# Shaping a minibinder against the flagellar protein FliS

The surface this binder covers is built mostly from helices, with methionine and aromatic side chains in the middle and polar and acidic ones around the edge. It belongs to the flagellar protein FliS from Cohaesibacter, and the binder is a helical miniprotein of 91 residues.

Target sequence: MNPVLNQAIGAYRTATKTVAPTKAVALLLDEVLNSLILTSYYLRGKEFEKAFNRVVHASKILSGLRQNVNLDVDQEMGQQFIDMYSQNIFALHNAYGRPDSLERFSEIAKGLVDFRNSWAEIAGLPLRNIDMVLEEILSQKDVETSPAADRMVG

Starting binder: LARLIARVAIIILSALARNPDFREYRGDLEEKVQRLKEAKGDQKKIIETMQEGLEIAEKVNAGPNMRALIGLLKFLRKTLAANYAEDQANN

Computed backbone of the complex, before any changes:
């Protein structure tokens, strides 16, 4: 096979394999986003063990993605991906247990939705709506809060 | 090769243009996207347009998610540039 053609084919396959197949990356990031939504749901319900398990699940997925980055393809690019996954993992661990944890989870999700959608677009998958993801993290239970407690006075 | 790299470059530059950190440069980035769409496999035009997009992106202190996409864009431009230089050397 022509060496130039081999290099070109290799670059394409490497770009898709460096981050895993693009579809697999998008689907794994979907699972991270869903885990953050579940974390928020469990925290609102005061199910702290279940919430923690969802954060750990999200962290493990990001760690797996980081472990699969192939630096041999391009060290500078690979290091950027490793740094990105590492900073998101750190943000997840730093957010858990804080008074503003839901706000912090929503910021992590906001950045990951954009990143996920780039891979999804390359793979031909549907884009996710960032506003809907943020709404599920921040506010779904607040709709059911009863205002009657405030008016009944007490 | 060049058409595939251009397609991925279009996706990346479009994602940067939509990101709020890049709001000041959105029009410039969208112009580069349009030039890539019009390049029709022209390797030199694609390489030059990707380089211009990267120079714009370097003006922004982007978060880690966008920096990873910029890293991929740099790699793809570098790959296409190497392929183009090889073709010229083999004349």
């Amino acid at each position: 096979m022509n060496p130039v053609l081999n290099q070109a084919i290799g670059a394409y396959r490497t770009a898709t394999k460096t981050v895993a197949p693009t579809k697999a990356v998008a689907l794994l990031l979907d699972e991270v986003l869903n885990s953050l939504i579940l974390t928020s749901y469990y925290l609102r319900g005061k199910e702290f063990e279940k919430a923690f398990n969802r954060v750990v699940h999200a962290s493990k997925i990001l760690s797996g993605l980081r472990q699969n980055v192939n630096l041999d393809v391009d060290q500078e690019m690979g290091q950027q991906f490793i740094d990105m996954y590492s900073q998101n993992i750190f943000a997840l661990h730093n957010a858990y247990g804080r008074p503003d944890s839901l706000e912090r989870f929503s910021e992590i999700a906001k950045g990951l939705v954009d990143f996920r959608n780039s891979w999804a677009e390359i793979a031909g998958l549907p884009l996710r709506n960032i506003d809907m993801v943020l709404e599920e993290i921040l506010s779904q239970k607040d709709v059911e809060t009863s205002p009657a407690a405030d008016r009944m006075v007490g | 090769l060049a058409r595939l790299i251009a397609r991925v470059a279009i996706i990346i530059l479009s994602a940067l243009a939509r990101n709020p950190d890049f709001r000041e440069y959105r029009g410039d980035l969208e112009e580069k996207v349009q030039r890539l769409k019009e390049a029709k496999g022209d390797q030199k035009k694609i390489i030059e347009t990707m380089q211009e997009g990267l120079e714009i992106a370097e003006k922004v202190n982007a978060g880690p998610n966008m920096r990873a996409l910029i890293g991929l864009l740099k790699f793809l431009r570098k790959t296409l540039a190497a392929n183009y230089a090889e073709d010229q050397a083999n004349n």

At the outset, the binder's fourth helix supplies most of the interface, laying A68, L69, L72 and F75 across a patch that includes target M77, F81, M84, F115 and W119. Its first helix adds R7 and I11 beside target I122. All structures and outcomes here are computed, with binding judged from modelled interfaces rather than measured.

## Trial 1: G71N

Binder G71, in the fourth helix, only grazes target M77 and Q80. With asparagine there, the design scores below the start.

The model cannot place this variant with confidence, so its contacts are unknown. A polar amide may be awkward to fit so close to the target's methionine.

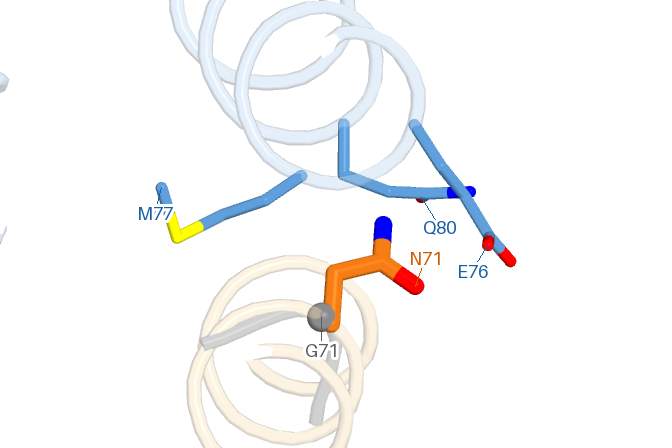
G71N laid onto the earlier design's pose, with the old residue in gray, the new one in orange, and target E76, M77 and Q80 in blue. Only one of the repeated predictions is pictured each time, with dashes for its possible hydrogen bonds; some don't hold up in repeat predictions, and the text doesn't count them.

## Trial 2: K78Y

Binder K78 forms a salt bridge with target D74. Replacing it with tyrosine is expected to hurt.

No reliable bound arrangement emerges, but tyrosine has no positive charge to offer the aspartate, which is a plausible cause.

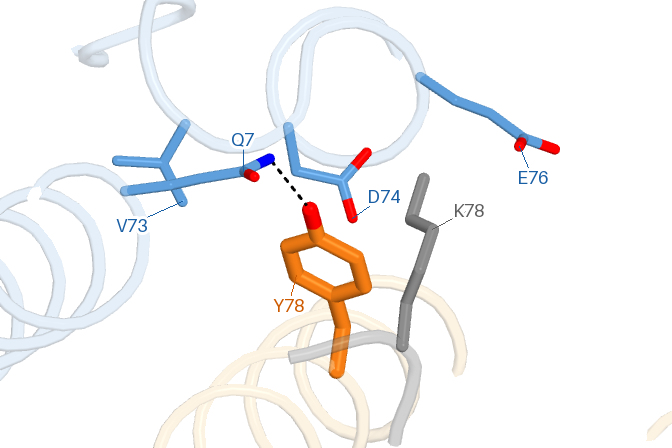
K78Y with target Q7, V73, D74 and E76.

## Trial 3: A68V

Binder A68 rests against target F81 and M84, and valine would add hydrophobic bulk there. The variant comes out behind in the prediction.

Its placement is uncertain. Alanine may already fill the available space, and branched valine is also less comfortable in a helix.

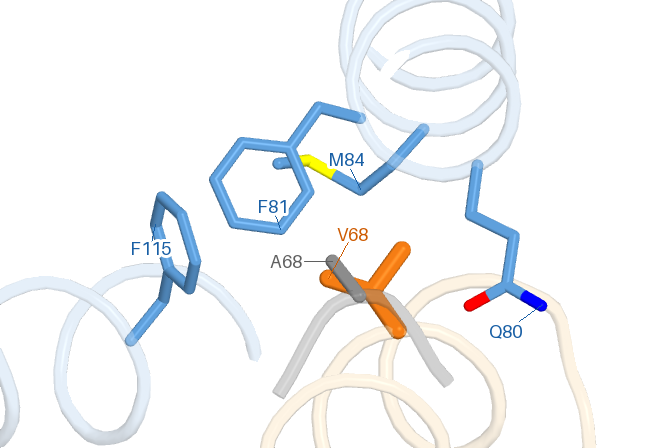
A68V with target Q80, F81, M84 and F115.

## Trial 4: N65V+L72M+F75I

Binder N65 hydrogen-bonds to target N88 and the backbone of G111, while touching M84 and F115. Binder L72 meets target M77, F81 and W119, and binder F75 covers target V73, D74 and M77. Together the replacements make a poorer predicted binder.

There is no trustworthy complex to inspect. Valine cannot make asparagine's side-chain hydrogen bonds, though any of the three changes could be responsible.

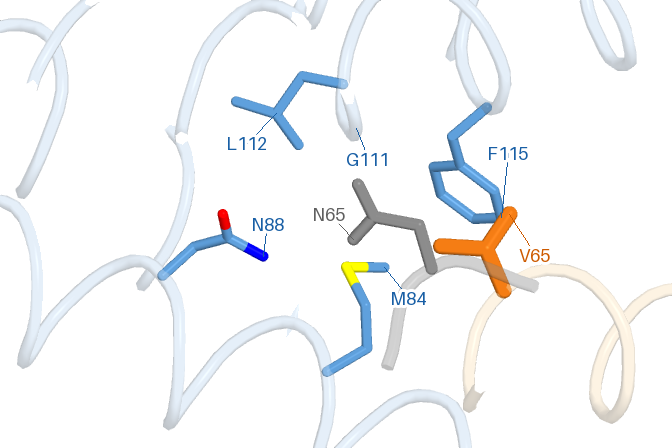
N65V among target M84, N88, G111, L112 and F115.

## Trial 5: R7V+R67H+F75W

Binder R7 donates a hydrogen bond to the backbone of target I122, binder R67 brushes target Q80 and Q87, and binder F75 lies over target V73, D74 and M77. By the model, this variant is less likely to bind.

Where it would sit is unresolved. Losing the arginine's hydrogen bond and having to fit a larger ring are both possible costs.

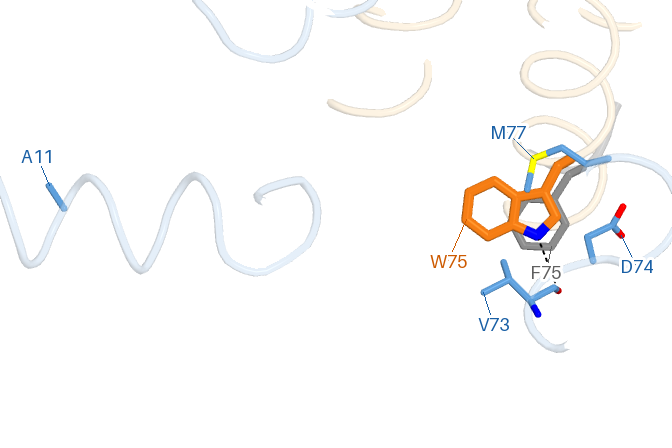
F75W with target A11, V73, D74 and M77.

## Trial 6: L69F+F75I+E86Q

Binder L69 leans on target F115 and S118, binder F75 occupies its spot by target M77, and binder E86 has no consistent partner. The combination scores below the running best.

Again the model settles on no dependable complex. Crowding at position 69 or losing the ring at 75 might matter, but the trial cannot separate them.

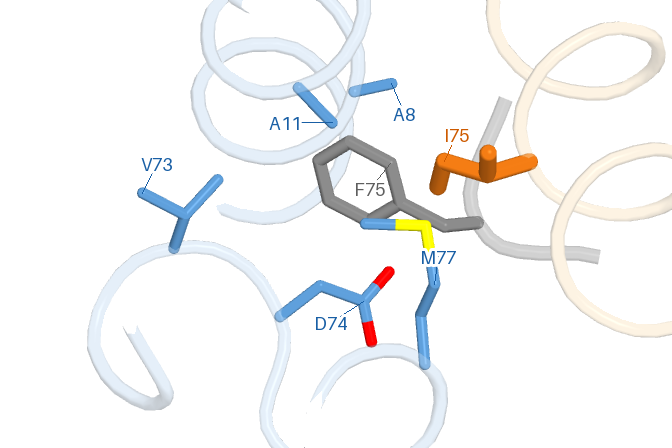
F75I with target A8, A11, V73, D74 and M77.

## Trial 7: L1M+G71Q+L76F

Binder L1 and L76 make no lasting contact with FliS, while binder G71 skims target M77 and Q80. These replacements are expected to hurt, so the starting design remains the running best.

The bound geometry is too uncertain to explain why. Glutamine at 71 echoes the asparagine of trial 1 and may share its difficulty.

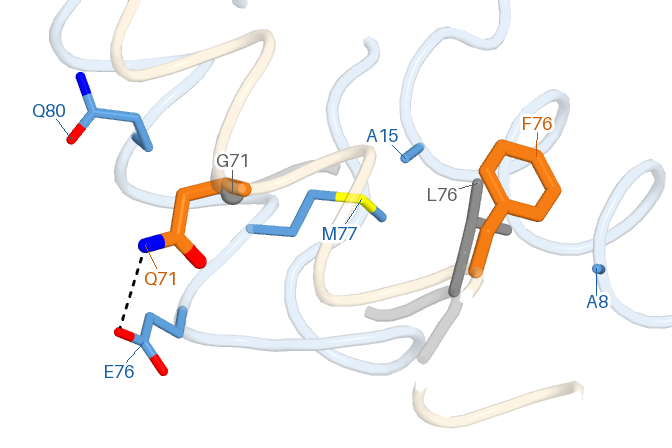
G71Q+L76F with target A8, A15, E76, M77 and Q80.

## Trial 8: L4E+T79I

Neither L4, in the binder's first helix, nor T79, in its fourth, steadily touches the target. The pair comes out far ahead in the prediction and becomes the running best.

Binder E4 now lies against target Y12, binder I79 meets target A8, and the unchanged binder L76 also reaches Y12. The likely benefit is an interface that extends onto the target's N-terminal region. Because the replacements arrive together, neither can claim the credit alone.

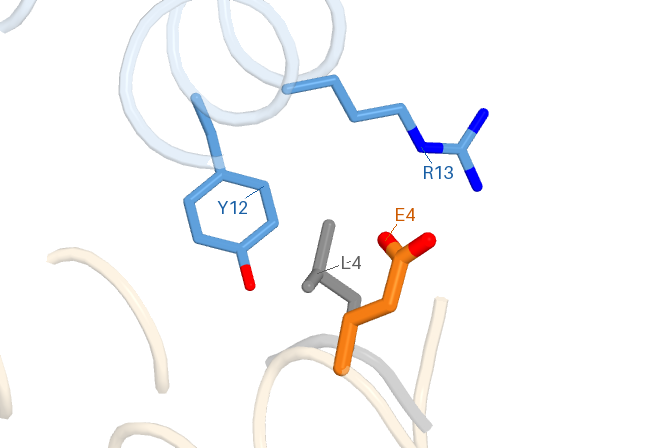
L4E with target Y12 and R13.

## Trial 9: K78Y

In the new running best, binder K78 still pairs with target D74. Tyrosine at this position gives a poorer predicted binder, and lysine stays.

This time the contacts can be read: Y78 gives up the salt bridge and finds no stable partner in exchange. The same result in two backgrounds suggests that the charge pair matters.

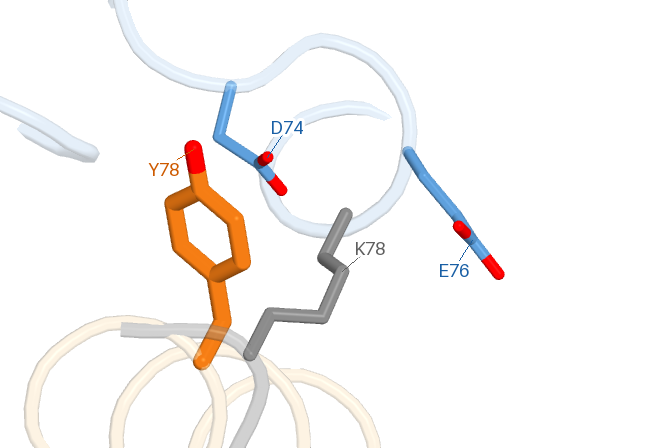
K78Y with target D74 and E76.

## Trial 10: G71A

Binder G71 now makes a hydrogen bond to target Q80 through its backbone. With alanine, the design is more likely to bind, by the model, and the replacement is carried forward.

The added methyl group nestles against target M77 and Q80. It probably fills a small gap that suits the larger amides of trials 1 and 7 less well. Alanine also favors a helix more than glycine does.

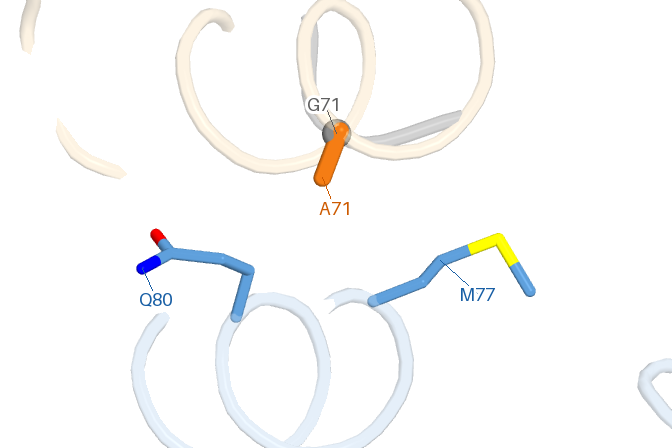
G71A with target M77 and Q80.

## Trial 11: L1S+I79Y+N83Q

Binder I79 contacts target A8. Binder L1 makes only glancing contact with target L5, A8 and I9, as does binder N83 with target V4 and L5. The variant scores above the running best, and all three replacements are kept.

Binder Y79 rests on target V4, while binder S1 and Q83 hold no regular contact. The tyrosine is a tempting explanation, but removing a loosely engaged leucine or placing helix-friendly glutamine at 83 could also contribute.

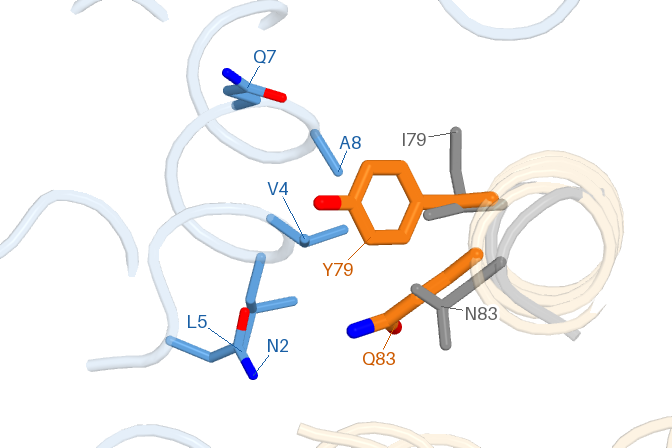
I79Y+N83Q with target N2, V4, L5, Q7 and A8.

## Trial 12: P64K+F75R

Binder P64 sits against target M84 and Q87, and binder F75 now spans target A8, V73, D74 and M77. This pair falls far behind in the prediction.

Binder K64 keeps the proline's partners and adds target D83. Binder R75 forms a salt bridge with target D74 but lets go of A8 and V73. Meanwhile, binder K78 loses its own bridge to D74, and binder L72 loses target F81. The arginine seems to take over an existing charge pair at the expense of hydrophobic packing, although P64K may share the blame.

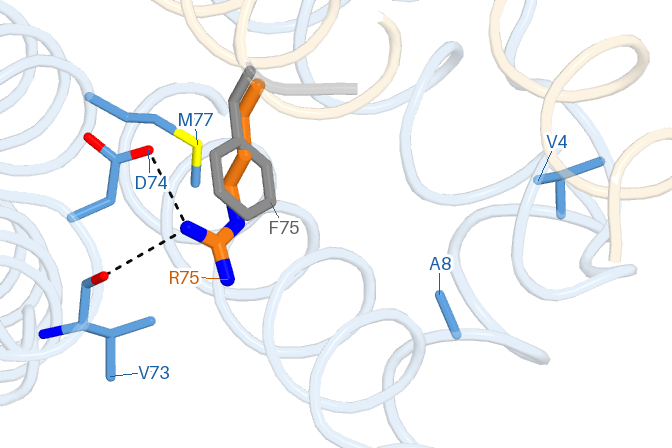
F75R with target V4, A8, V73, D74 and M77.

## Trial 13: E4Y+R67Q+L72V

By now binder E4 only grazes target M1. Binder R67 brushes target Q80 and Q87, and binder L72 sits among target M77, F81 and W119. The result is a much poorer predicted binder.

The binder shifts on the target. Its Y4 reaches target Y12 and its Q67 skims target Q80, but V72 no longer touches target W119. Shortening a central side chain may cost more than a peripheral contact returns, though that replacement is not tested alone.

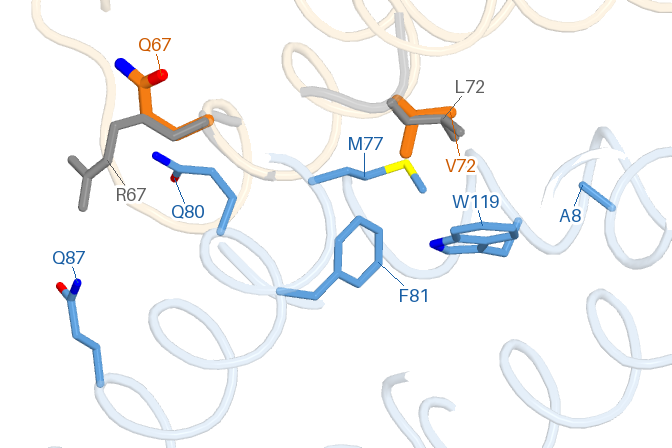
L72V+R67Q with target M77, Q80, F81, Q87 and W119.

## Trial 14: R7L+Y79F

Binder R7 hydrogen-bonds to the backbone of target E121 and I122 and lies along I122, while binder Y79 touches target V4. The variant scores far below the running best.

Neither new residue keeps a steady hold on FliS. Leucine's side chain cannot donate hydrogen bonds, which plausibly loosens the binder's first helix. Phenylalanine lacks only tyrosine's hydroxyl, and the contacts do not explain why it disengages.

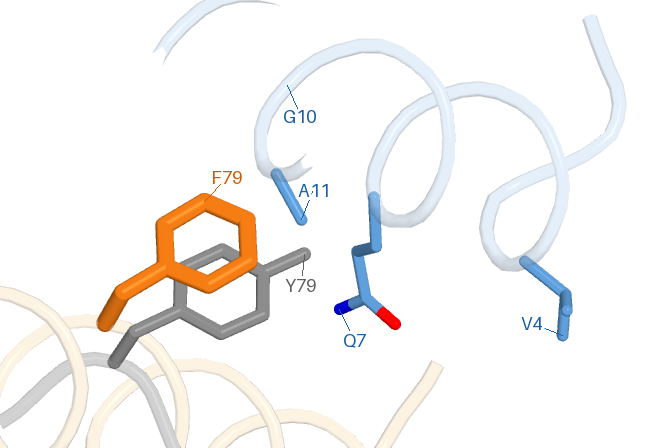
Y79F with target V4, Q7, G10 and A11.

## Trial 15: P64L+L72I

Binder P64 meets target M84 and Q87, and binder L72 meets target M77, F81 and W119. Both replacements are nonpolar, and together they are expected to hurt a great deal.

Each position retains its partners, and binder L64 adds target D83. The visible loss is between binder N65 and target F115, which hardly explains so large a drop. Removing proline may disturb neighboring N65, or isoleucine's branching may fit less well.

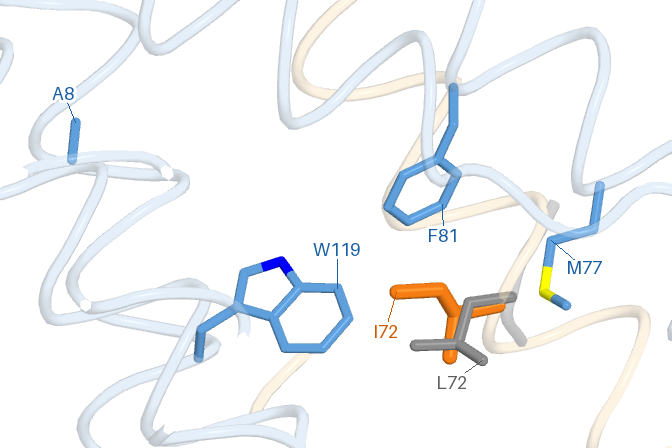
L72I with target A8, M77, F81 and W119.

## Trial 16: L69M+A71I

Binder L69 contacts target F115 and S118, and binder A71 contacts target M77 and Q80. The variant comes out behind in the prediction and is not kept.

Binder M69 trades target S118 for D114, while binder I71 adds target E76 and F81. The whole binder moves: its V8 reaches target S118, and its R7 exchanges its backbone hydrogen bonds and contact with target I122 for a salt bridge to E121. Extra bulk at 71 may push the binder out of position, though the methionine could contribute too.

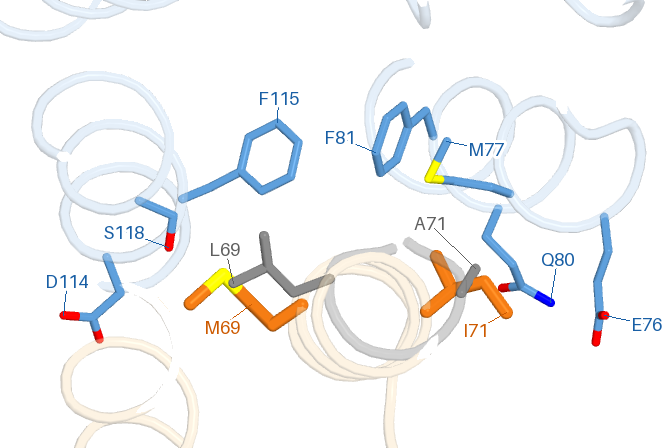
A71I+L69M with target E76, M77, Q80, F81, D114, F115 and S118.

## What FliS wants from a binder

The best design overall comes from trial 11 and carries L1S+L4E+G71A+T79Y+N83Q. It is a far better predicted binder than the start, and its interface is modelled with confidence.

Final binder: SAREIARVAIIILSALARNPDFREYRGDLEEKVQRLKEAKGDQKKIIETMQEGLEIAEKVNAGPNMRALIALLKFLRKYLAAQYAEDQANN

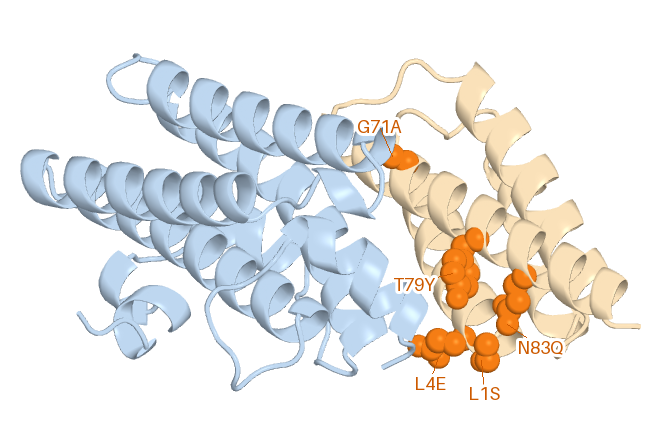
The final complex, with FliS in pale blue, the binder in pale orange, and side chains that differ from the start as orange spheres.

The predictions favor a closely fitted hydrophobic face on the binder's fourth helix. That means small alanines at 68 and 71, leucine at 69 against target F115, leucine at 72 reaching target W119, and phenylalanine at 75 over target V73 and M77. Single replacements support the alanines, while the evidence for the others comes from combined changes.

Around that face, they favor keeping specific polar partners: binder K74 and K78 opposite target E76 and D74, and binder N65, next to P64, bonded to target N88 and the G111 backbone. On the binder's first helix, R7 holds the backbone of target E121 and I122, with nonpolar binder V8 and I11 alongside. Reaching the target's N-terminal helix also accompanies better predictions, with binder Y79 against target V4 in the best design.

The predictions argue against bulkier residues at 68 and 71 and against losing the positive charge at 78. More tentatively, they disfavor reshaping L72 or F75 and removing the hydrogen-bonding side chains at 7 and 65. On this surface, a new contact is not expected to help if it displaces the ones that already seat the binder.